Biochemist: The target is a TRAM domain-containing protein from Haloarcula: MLKQQQRSCERASVVVSPMDDDGRMELRDVEADETYEVVDYIDSELATKLRSLSAGEAVNLELLSGSESGVFGAVRIESSGPSARFQ

The starting design is a 90-residue minibinder: SELLEVIKELLEVIDDMEEVEELVKNMEKKDLDYYVKEHDRLYNEFLKIAGRIGEIFKRSGSHFKFADEYIDQFMKVAKRVENLLKEKAQ

Co-folded model of the target and the binder:
Amino acid sequence: MLKQQQRSCERASVVVSPMDDDGRMELRDVEADETYEVVDYIDSELATKLRSLSAGEAVNLELLSGSESGVFGAVRIESSGPSARFQ
Amino acid sequence: SELLEVIKELLEVIDDMEEVEELVKNMEKKDLDYYVKEHDRLYNEFLKIAGRIGEIFKRSGSHFKFADEYIDQFMKVAKRVENLLKEKAQ
């Protein structure tokens, strides 16, 4: 691989604003101490899992970025180890 | 998921075409045929990947809009490479 892919990332996160009626949710990346938004989900199973989360709950997400900074699509709940709460 | 794996293939082909773009900017004319073939190969690979994404959307009845953004990104970089190759061919 000659160039690092910049469109996929994992973020250990805490929910700031739960998913709303339009499917948008806000999370804080705990390592970067940054708030970001998820606006779409790769499938309905993932969206359903994430809709169940309340503010303050932890989740590790694999995300895809698009053209808008700080705005992502969620593609997978990731395990960072045995202690991940939402696997 | 099947869709995630295909999207990752799309992201790889985008990265490869972006690499071709950078190489073509500084290529020597003797390498033109090589990069024309690389552009064609990546474009054909992209068409297969985009078709697979479309079939997954059709079967699932769902849509992931970031895939559309990535398809557009590939089309844009592929067009830039095409234009560069035409300039270098003259």

Where do they meet?

Structural biologist: The binder's first and third helices, and the loop before the third, cover target strands bearing Glu62, Leu64, Gly73 and Val75. Target loops add Arg7, Val39 to Ile42, and Ser65 to Ser67. Every structure and binding effect here comes from computation rather than experiment.

Biochemist: The first candidate changes binder glycine 51 to arginine, in helix 2, where the glycine has no lasting target contact. What happens?

Structural biologist: Predicted binding is essentially unchanged. Arginine finds no partner either, so the starting design remains the current lead.

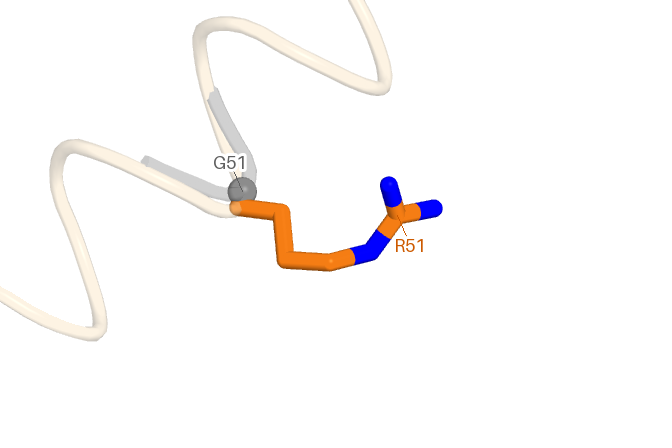
Glycine 51 to arginine, old residue in gray and new in orange; target residues, blue in close-ups, are too distant to appear. Throughout, dashed lines are the polar contacts of just the one model drawn; the text counts only contacts that most of the models share.

Biochemist: What about phenylalanine 64 to tryptophan? This binder loop residue nestles among the target's Asp40, Tyr41, Ile42, Leu64, Gly73 and Val75.

Structural biologist: Predicted affinity decreases sharply, and the binder cannot be placed reliably. The larger ring may fit this pocket poorly.

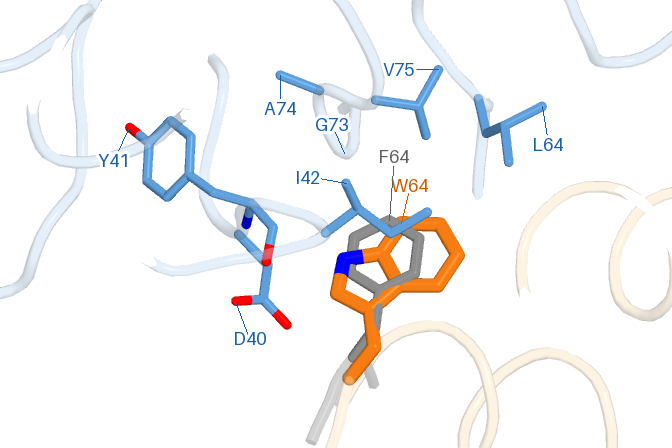
Phenylalanine 64 to tryptophan, with target Tyr41, Ile42 and Val75.

Biochemist: And phenylalanine 64 to methionine, together with glutamate 18 to glutamine? That helix 1 glutamate grazes target Lys3 and Arg7.

Structural biologist: The pair comes out behind in the prediction. Methionine keeps the pocket contacts except target Tyr41, Gln18 still grazes target Arg7, and binder Asp15 now touches target Lys3. Losing the flat ring is a plausible cause, though either change could contribute.

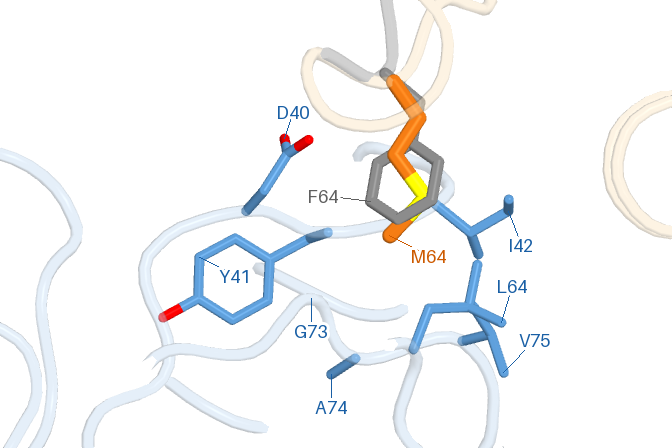
Phenylalanine 64 to methionine, with target Asp40, Tyr41 and Ile42.

Biochemist: In helix 1, binder Leu4 rests against target Ile42 and Val75. How does leucine 4 to tyrosine fare?

Structural biologist: Predicted affinity increases, making this the current lead. Tyrosine lies against target Glu62, Leu64 and Val75 and hydrogen-bonds to Glu62, which loses its salt bridge with binder Lys8. A ring tipped with a hydroxyl probably suits this partly greasy, partly charged surface.

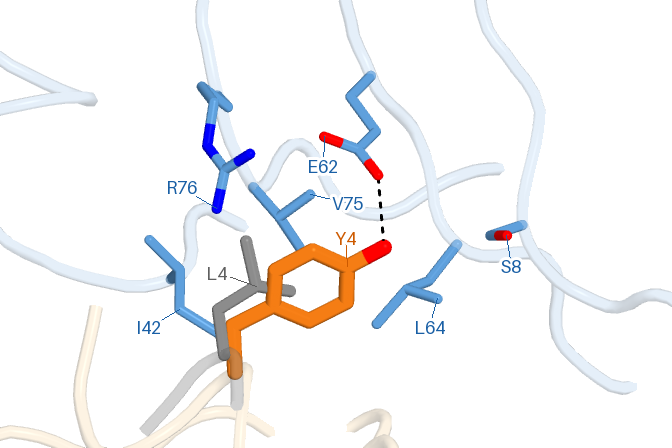
Leucine 4 to tyrosine, with target Ile42, Glu62 and Val75.

Biochemist: Back in the pocket by target Tyr41 and Ile42, what does phenylalanine 64 to threonine do?

Structural biologist: Predicted binding is greatly reduced, and no dependable arrangement emerges. A short, polar side chain would likely leave the pocket underfilled.

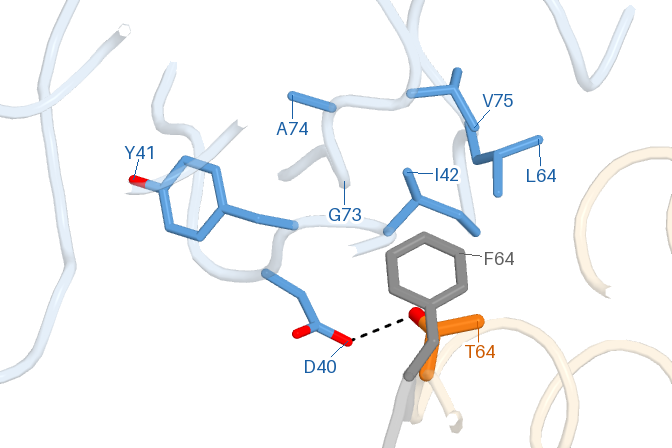
Phenylalanine 64 to threonine, with target Tyr41, Ile42 and Leu64.

Biochemist: Take lysine 8 to tyrosine in helix 1, plus histidine 63 to threonine in the loop. The lysine now lacks a stable partner, and the histidine skims target Asp40.

Structural biologist: This candidate comes out ahead in the prediction, and both changes carry forward. Tyr8 hydrogen-bonds to target Ser8 and Glu62 and leans on Ser8 and Leu64. Binder Tyr4 leaves target Leu64 but gains a hydrogen bond to Arg76. Thr63 only skims target Asp40 and Tyr41. The contacts point toward the new tyrosine, but its effect is not isolated.

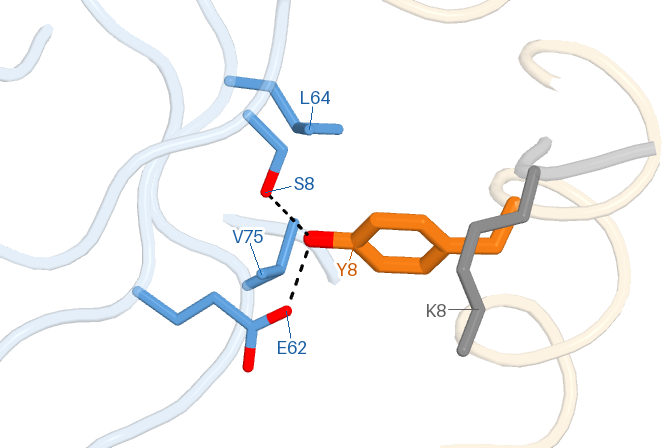
Lysine 8 to tyrosine, with target Ser8, Glu62 and Leu64.

Biochemist: Further along helix 1, Ile14 hardly reaches target Arg7. What about isoleucine 14 to leucine?

Structural biologist: Predicted binding is improved, and Leu14 joins the current lead. It settles against Arg7, perhaps because branching farther from the backbone brings its methyl groups nearer the arginine's hydrocarbon stem.

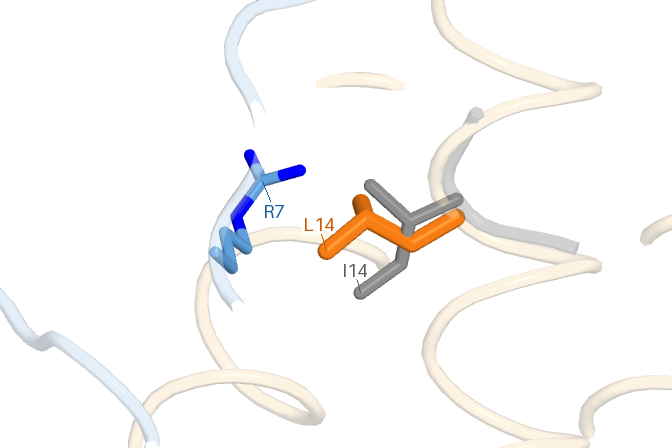
Isoleucine 14 to leucine, with target Arg7.

Biochemist: Binder Tyr4 now touches target Ile42, Glu62, Val75 and Arg76, hydrogen-bonding to the charged ones. Suppose we change tyrosine 4 to asparagine.

Structural biologist: That falls far behind in the prediction. Asparagine touches only Ile42, and binder Phe64 loses target Val75. It seems too short to span the tyrosine's patch.

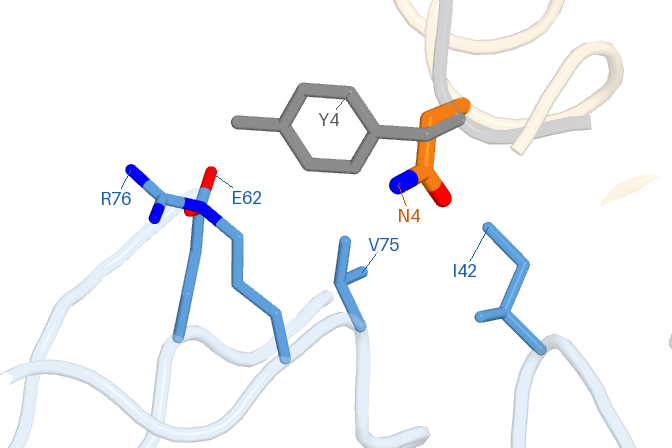
Tyrosine 4 to asparagine, with target Ile42, Glu62, Val75 and Arg76.

Biochemist: How about glutamate 28 to serine with glutamate 69 to alanine? The former, in a binder loop, has no regular target contact; the latter, in helix 3, hydrogen-bonds to the backbone of target Ser67.

Structural biologist: Predicted affinity stays about level, so neither is kept. Neither new residue engages the target, and binder Gln73 loses its hydrogen bond to target Arg7. The lost bonds may be worth little, since water can replace them.

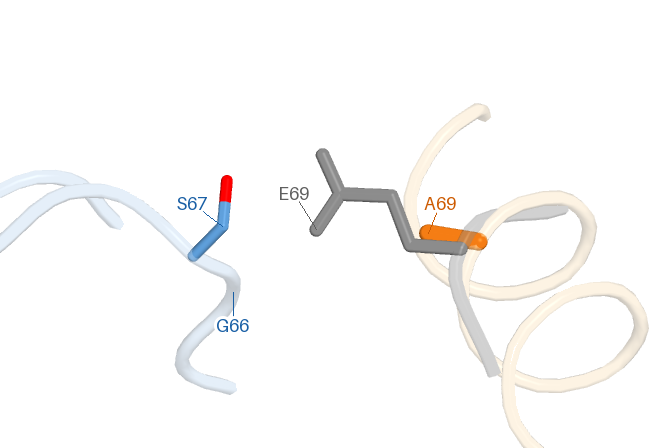
Glutamate 69 to alanine, with target Gly66 and Ser67.

Biochemist: Next comes phenylalanine 64 to leucine in the pocket, with tyrosine 70 to glutamate in helix 3. That tyrosine contacts target Arg7 and Leu64 and hydrogen-bonds to the Ser65 backbone.

Structural biologist: Predicted affinity decreases steeply, and the binder's placement becomes uncertain. Removing both rings probably sacrifices too much packing, though their shares cannot be separated.

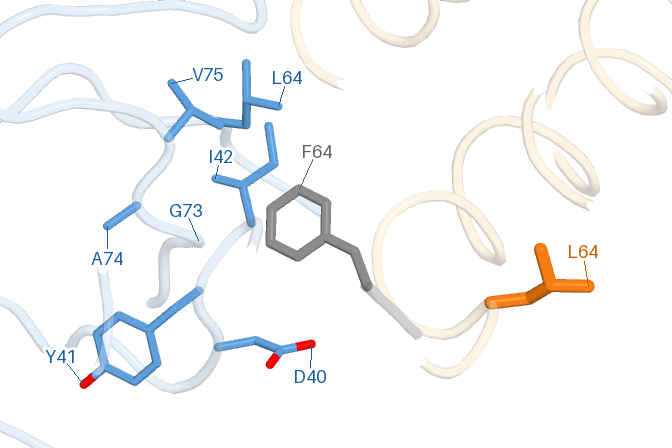
Phenylalanine 64 to leucine, overlaid on the earlier design's pose, with target Tyr41, Ile42 and Val75.

Biochemist: And tyrosine 4 to histidine, beside target Glu62 and Arg76, with phenylalanine 66 to serine? That helix 3 phenylalanine covers target Val39, Asp40, Leu64, Ser65, Gly66, Phe72 and Gly73.

Structural biologist: The prediction puts this candidate far behind, with no trustworthy structure for the complex. Histidine has less reach than tyrosine and serine has no ring, so either or both could be responsible.

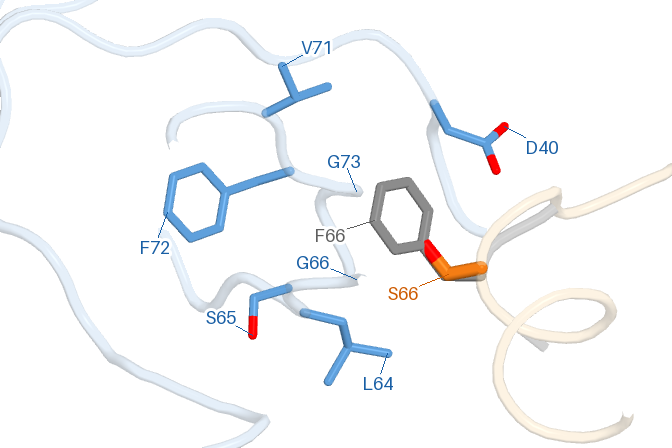
Phenylalanine 66 to serine, with target Asp40, Leu64 and Phe72.

Biochemist: Where the binder meets the backbone of target Ser67, what does glutamate 69 to lysine do?

Structural biologist: Predicted binding is reduced. That hydrogen bond disappears, as does the one from binder Gln73 to target Arg7. The alanine candidate loses these too without penalty, so the contacts don't explain it. Positive charge may be unwelcome here.

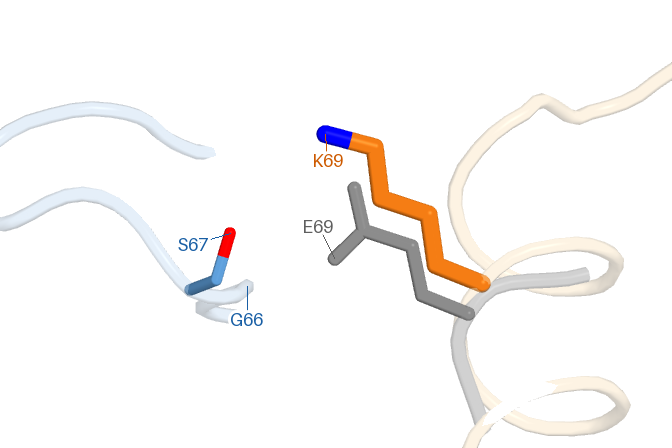
Glutamate 69 to lysine, with target Gly66 and Ser67.

Biochemist: What about phenylalanine 66 to asparagine, replacing the ring that spans target Val39, Leu64 and Phe72?

Structural biologist: It comes out behind in the prediction. Asparagine touches target Leu64 and hydrogen-bonds to the backbone of Leu64 and Ser65, but that apparently cannot replace the ring's broad coverage.

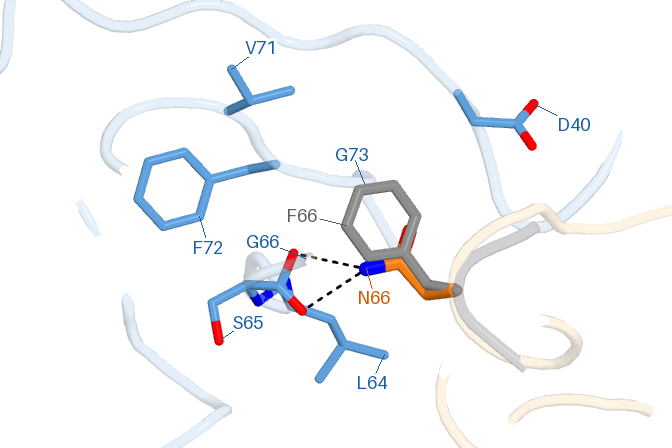
Phenylalanine 66 to asparagine, with target Leu64, Ser65 and Phe72.

Biochemist: Binder Gln73, in helix 3, hydrogen-bonds to target Arg7. How does glutamine 73 to asparagine compare?

Structural biologist: Predicted binding is about the same, and the current lead stands. The shorter amide just brushes Arg7, while binder Glu69 gains packing against target Ser67. The glutamine's bond again looks dispensable.

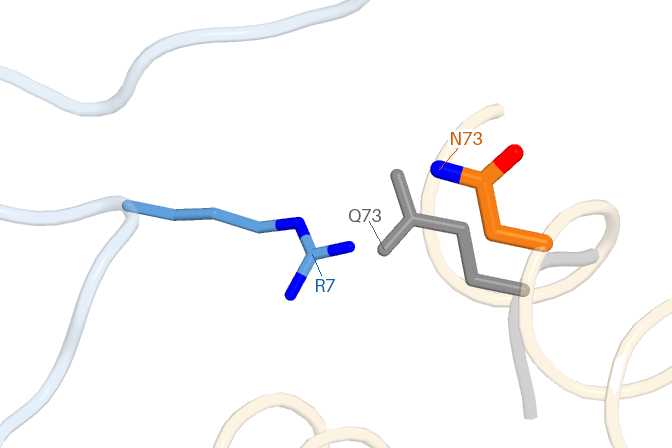
Glutamine 73 to asparagine, with target Arg7.

Biochemist: And tyrosine 4 to phenylalanine, where the binder hydrogen-bonds to target Glu62 and Arg76?

Structural biologist: Predicted affinity decreases. The ring still meets target Ile42, Glu62, Val75 and Arg76, but the hydrogen bonds are gone. Since only the hydroxyl differs, it very likely contributes.

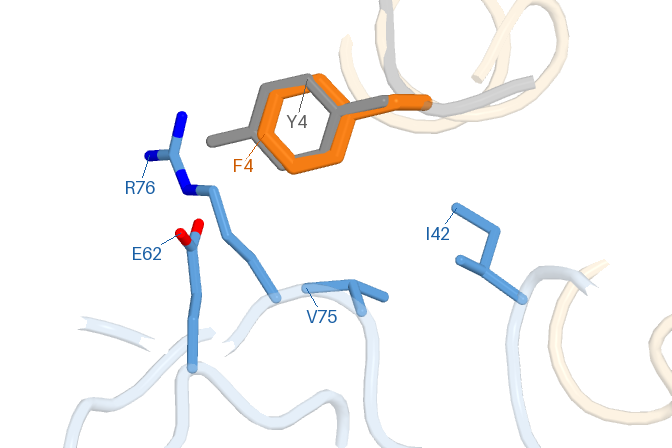
Tyrosine 4 to phenylalanine, with target Ile42, Glu62, Val75 and Arg76.

Biochemist: Consider leucine 3 to isoleucine with glutamate 18 to glycine, both in helix 1. The leucine touches target Ile42, and in the current lead the glutamate forms a salt bridge with target Arg7.

Structural biologist: Together they reduce predicted binding. Ile3 still touches Ile42, but the salt bridge vanishes and binder Ile7 loses target Leu64. Glycine might also loosen the helix, although neither change can be singled out.

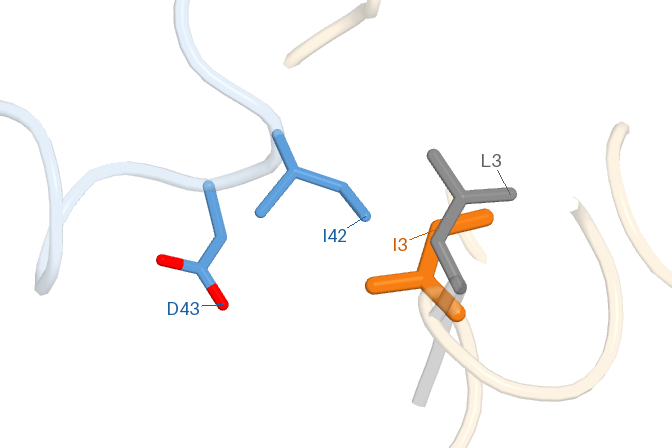
Leucine 3 to isoleucine, with target Ile42 and Asp43.

Biochemist: What follows from tyrosine 70 to valine, where the binder's ring meets target Arg7, Leu64 and Ser65?

Structural biologist: There is a large decrease in predicted affinity. Valine makes no persistent contact, and binder Ile7 and Tyr8 both lose target Leu64. That suggests Tyr70 also helps seat helix 1.

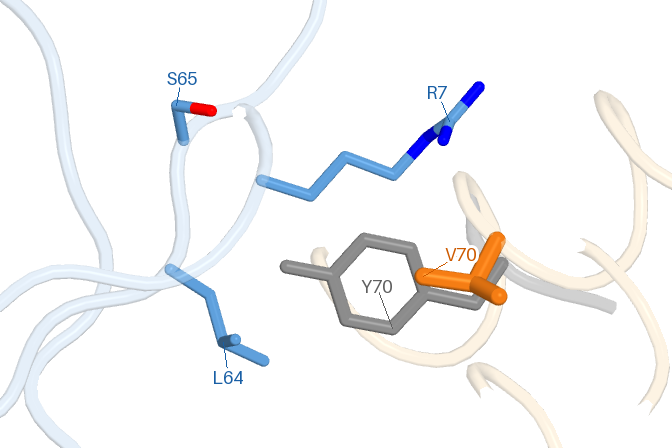
Tyrosine 70 to valine, with target Arg7, Leu64 and Ser65.

Biochemist: How does phenylalanine 64 to tryptophan fare in the current lead, where the phenylalanine still occupies the pocket by target Tyr41 and Ile42?

Structural biologist: It comes out behind in the prediction. This time tryptophan keeps the pocket contacts and hydrogen-bonds to the Tyr41 backbone. Binder Leu11 gains target Gln5 and Leu64, and binder Asp15 hydrogen-bonds to Gln5, but binder Phe66 loses target Leu64. The extra bulk may shift neighboring packing at a cost the new contacts don't repay.

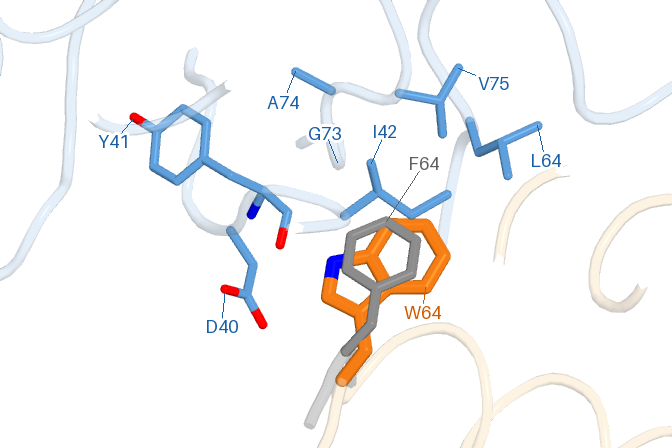
Phenylalanine 64 to tryptophan, with target Tyr41, Ile42 and Leu64.

Biochemist: Which design is best overall?

Structural biologist: The one combining leucine 4 to tyrosine, lysine 8 to tyrosine, isoleucine 14 to leucine and histidine 63 to threonine. It comes out far ahead of the start in the prediction, with a confidently modelled interface. Its sequence is: SELYEVIYELLEVLDDMEEVEELVKNMEKKDLDYYVKEHDRLYNEFLKIAGRIGEIFKRSGSTFKFADEYIDQFMKVAKRVENLLKEKAQ

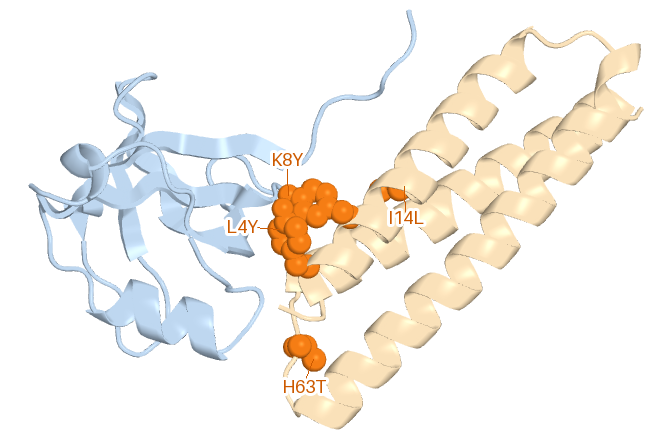
The final complex, target pale blue and binder pale orange, with side chains that differ from the start as orange spheres.

Biochemist: So what does this target want from a binder?

Structural biologist: The predictions favor aromatic rings gathered around target Leu64. On the binder, that means phenylalanine at 64 to fit the pocket, phenylalanine at 66 for broad coverage, and tyrosine at 70. Position 4 favors tyrosine, whose hydroxyl reaches target Glu62 and Arg76, and position 14 favors leucine against target Arg7. Binder Tyr8 extends the hydrogen bonding, though its benefit is seen only alongside Thr63.

The predictions argue against smaller or bulkier replacements at binder position 64, short side chains at 4, 66 or 70, and lysine at 69. They tolerate arginine at 51, asparagine at 73, and alanine at 69 paired with serine at 28. Added hydrogen bonds seem to help when they accompany well-fitted packing, and not when they come at its expense.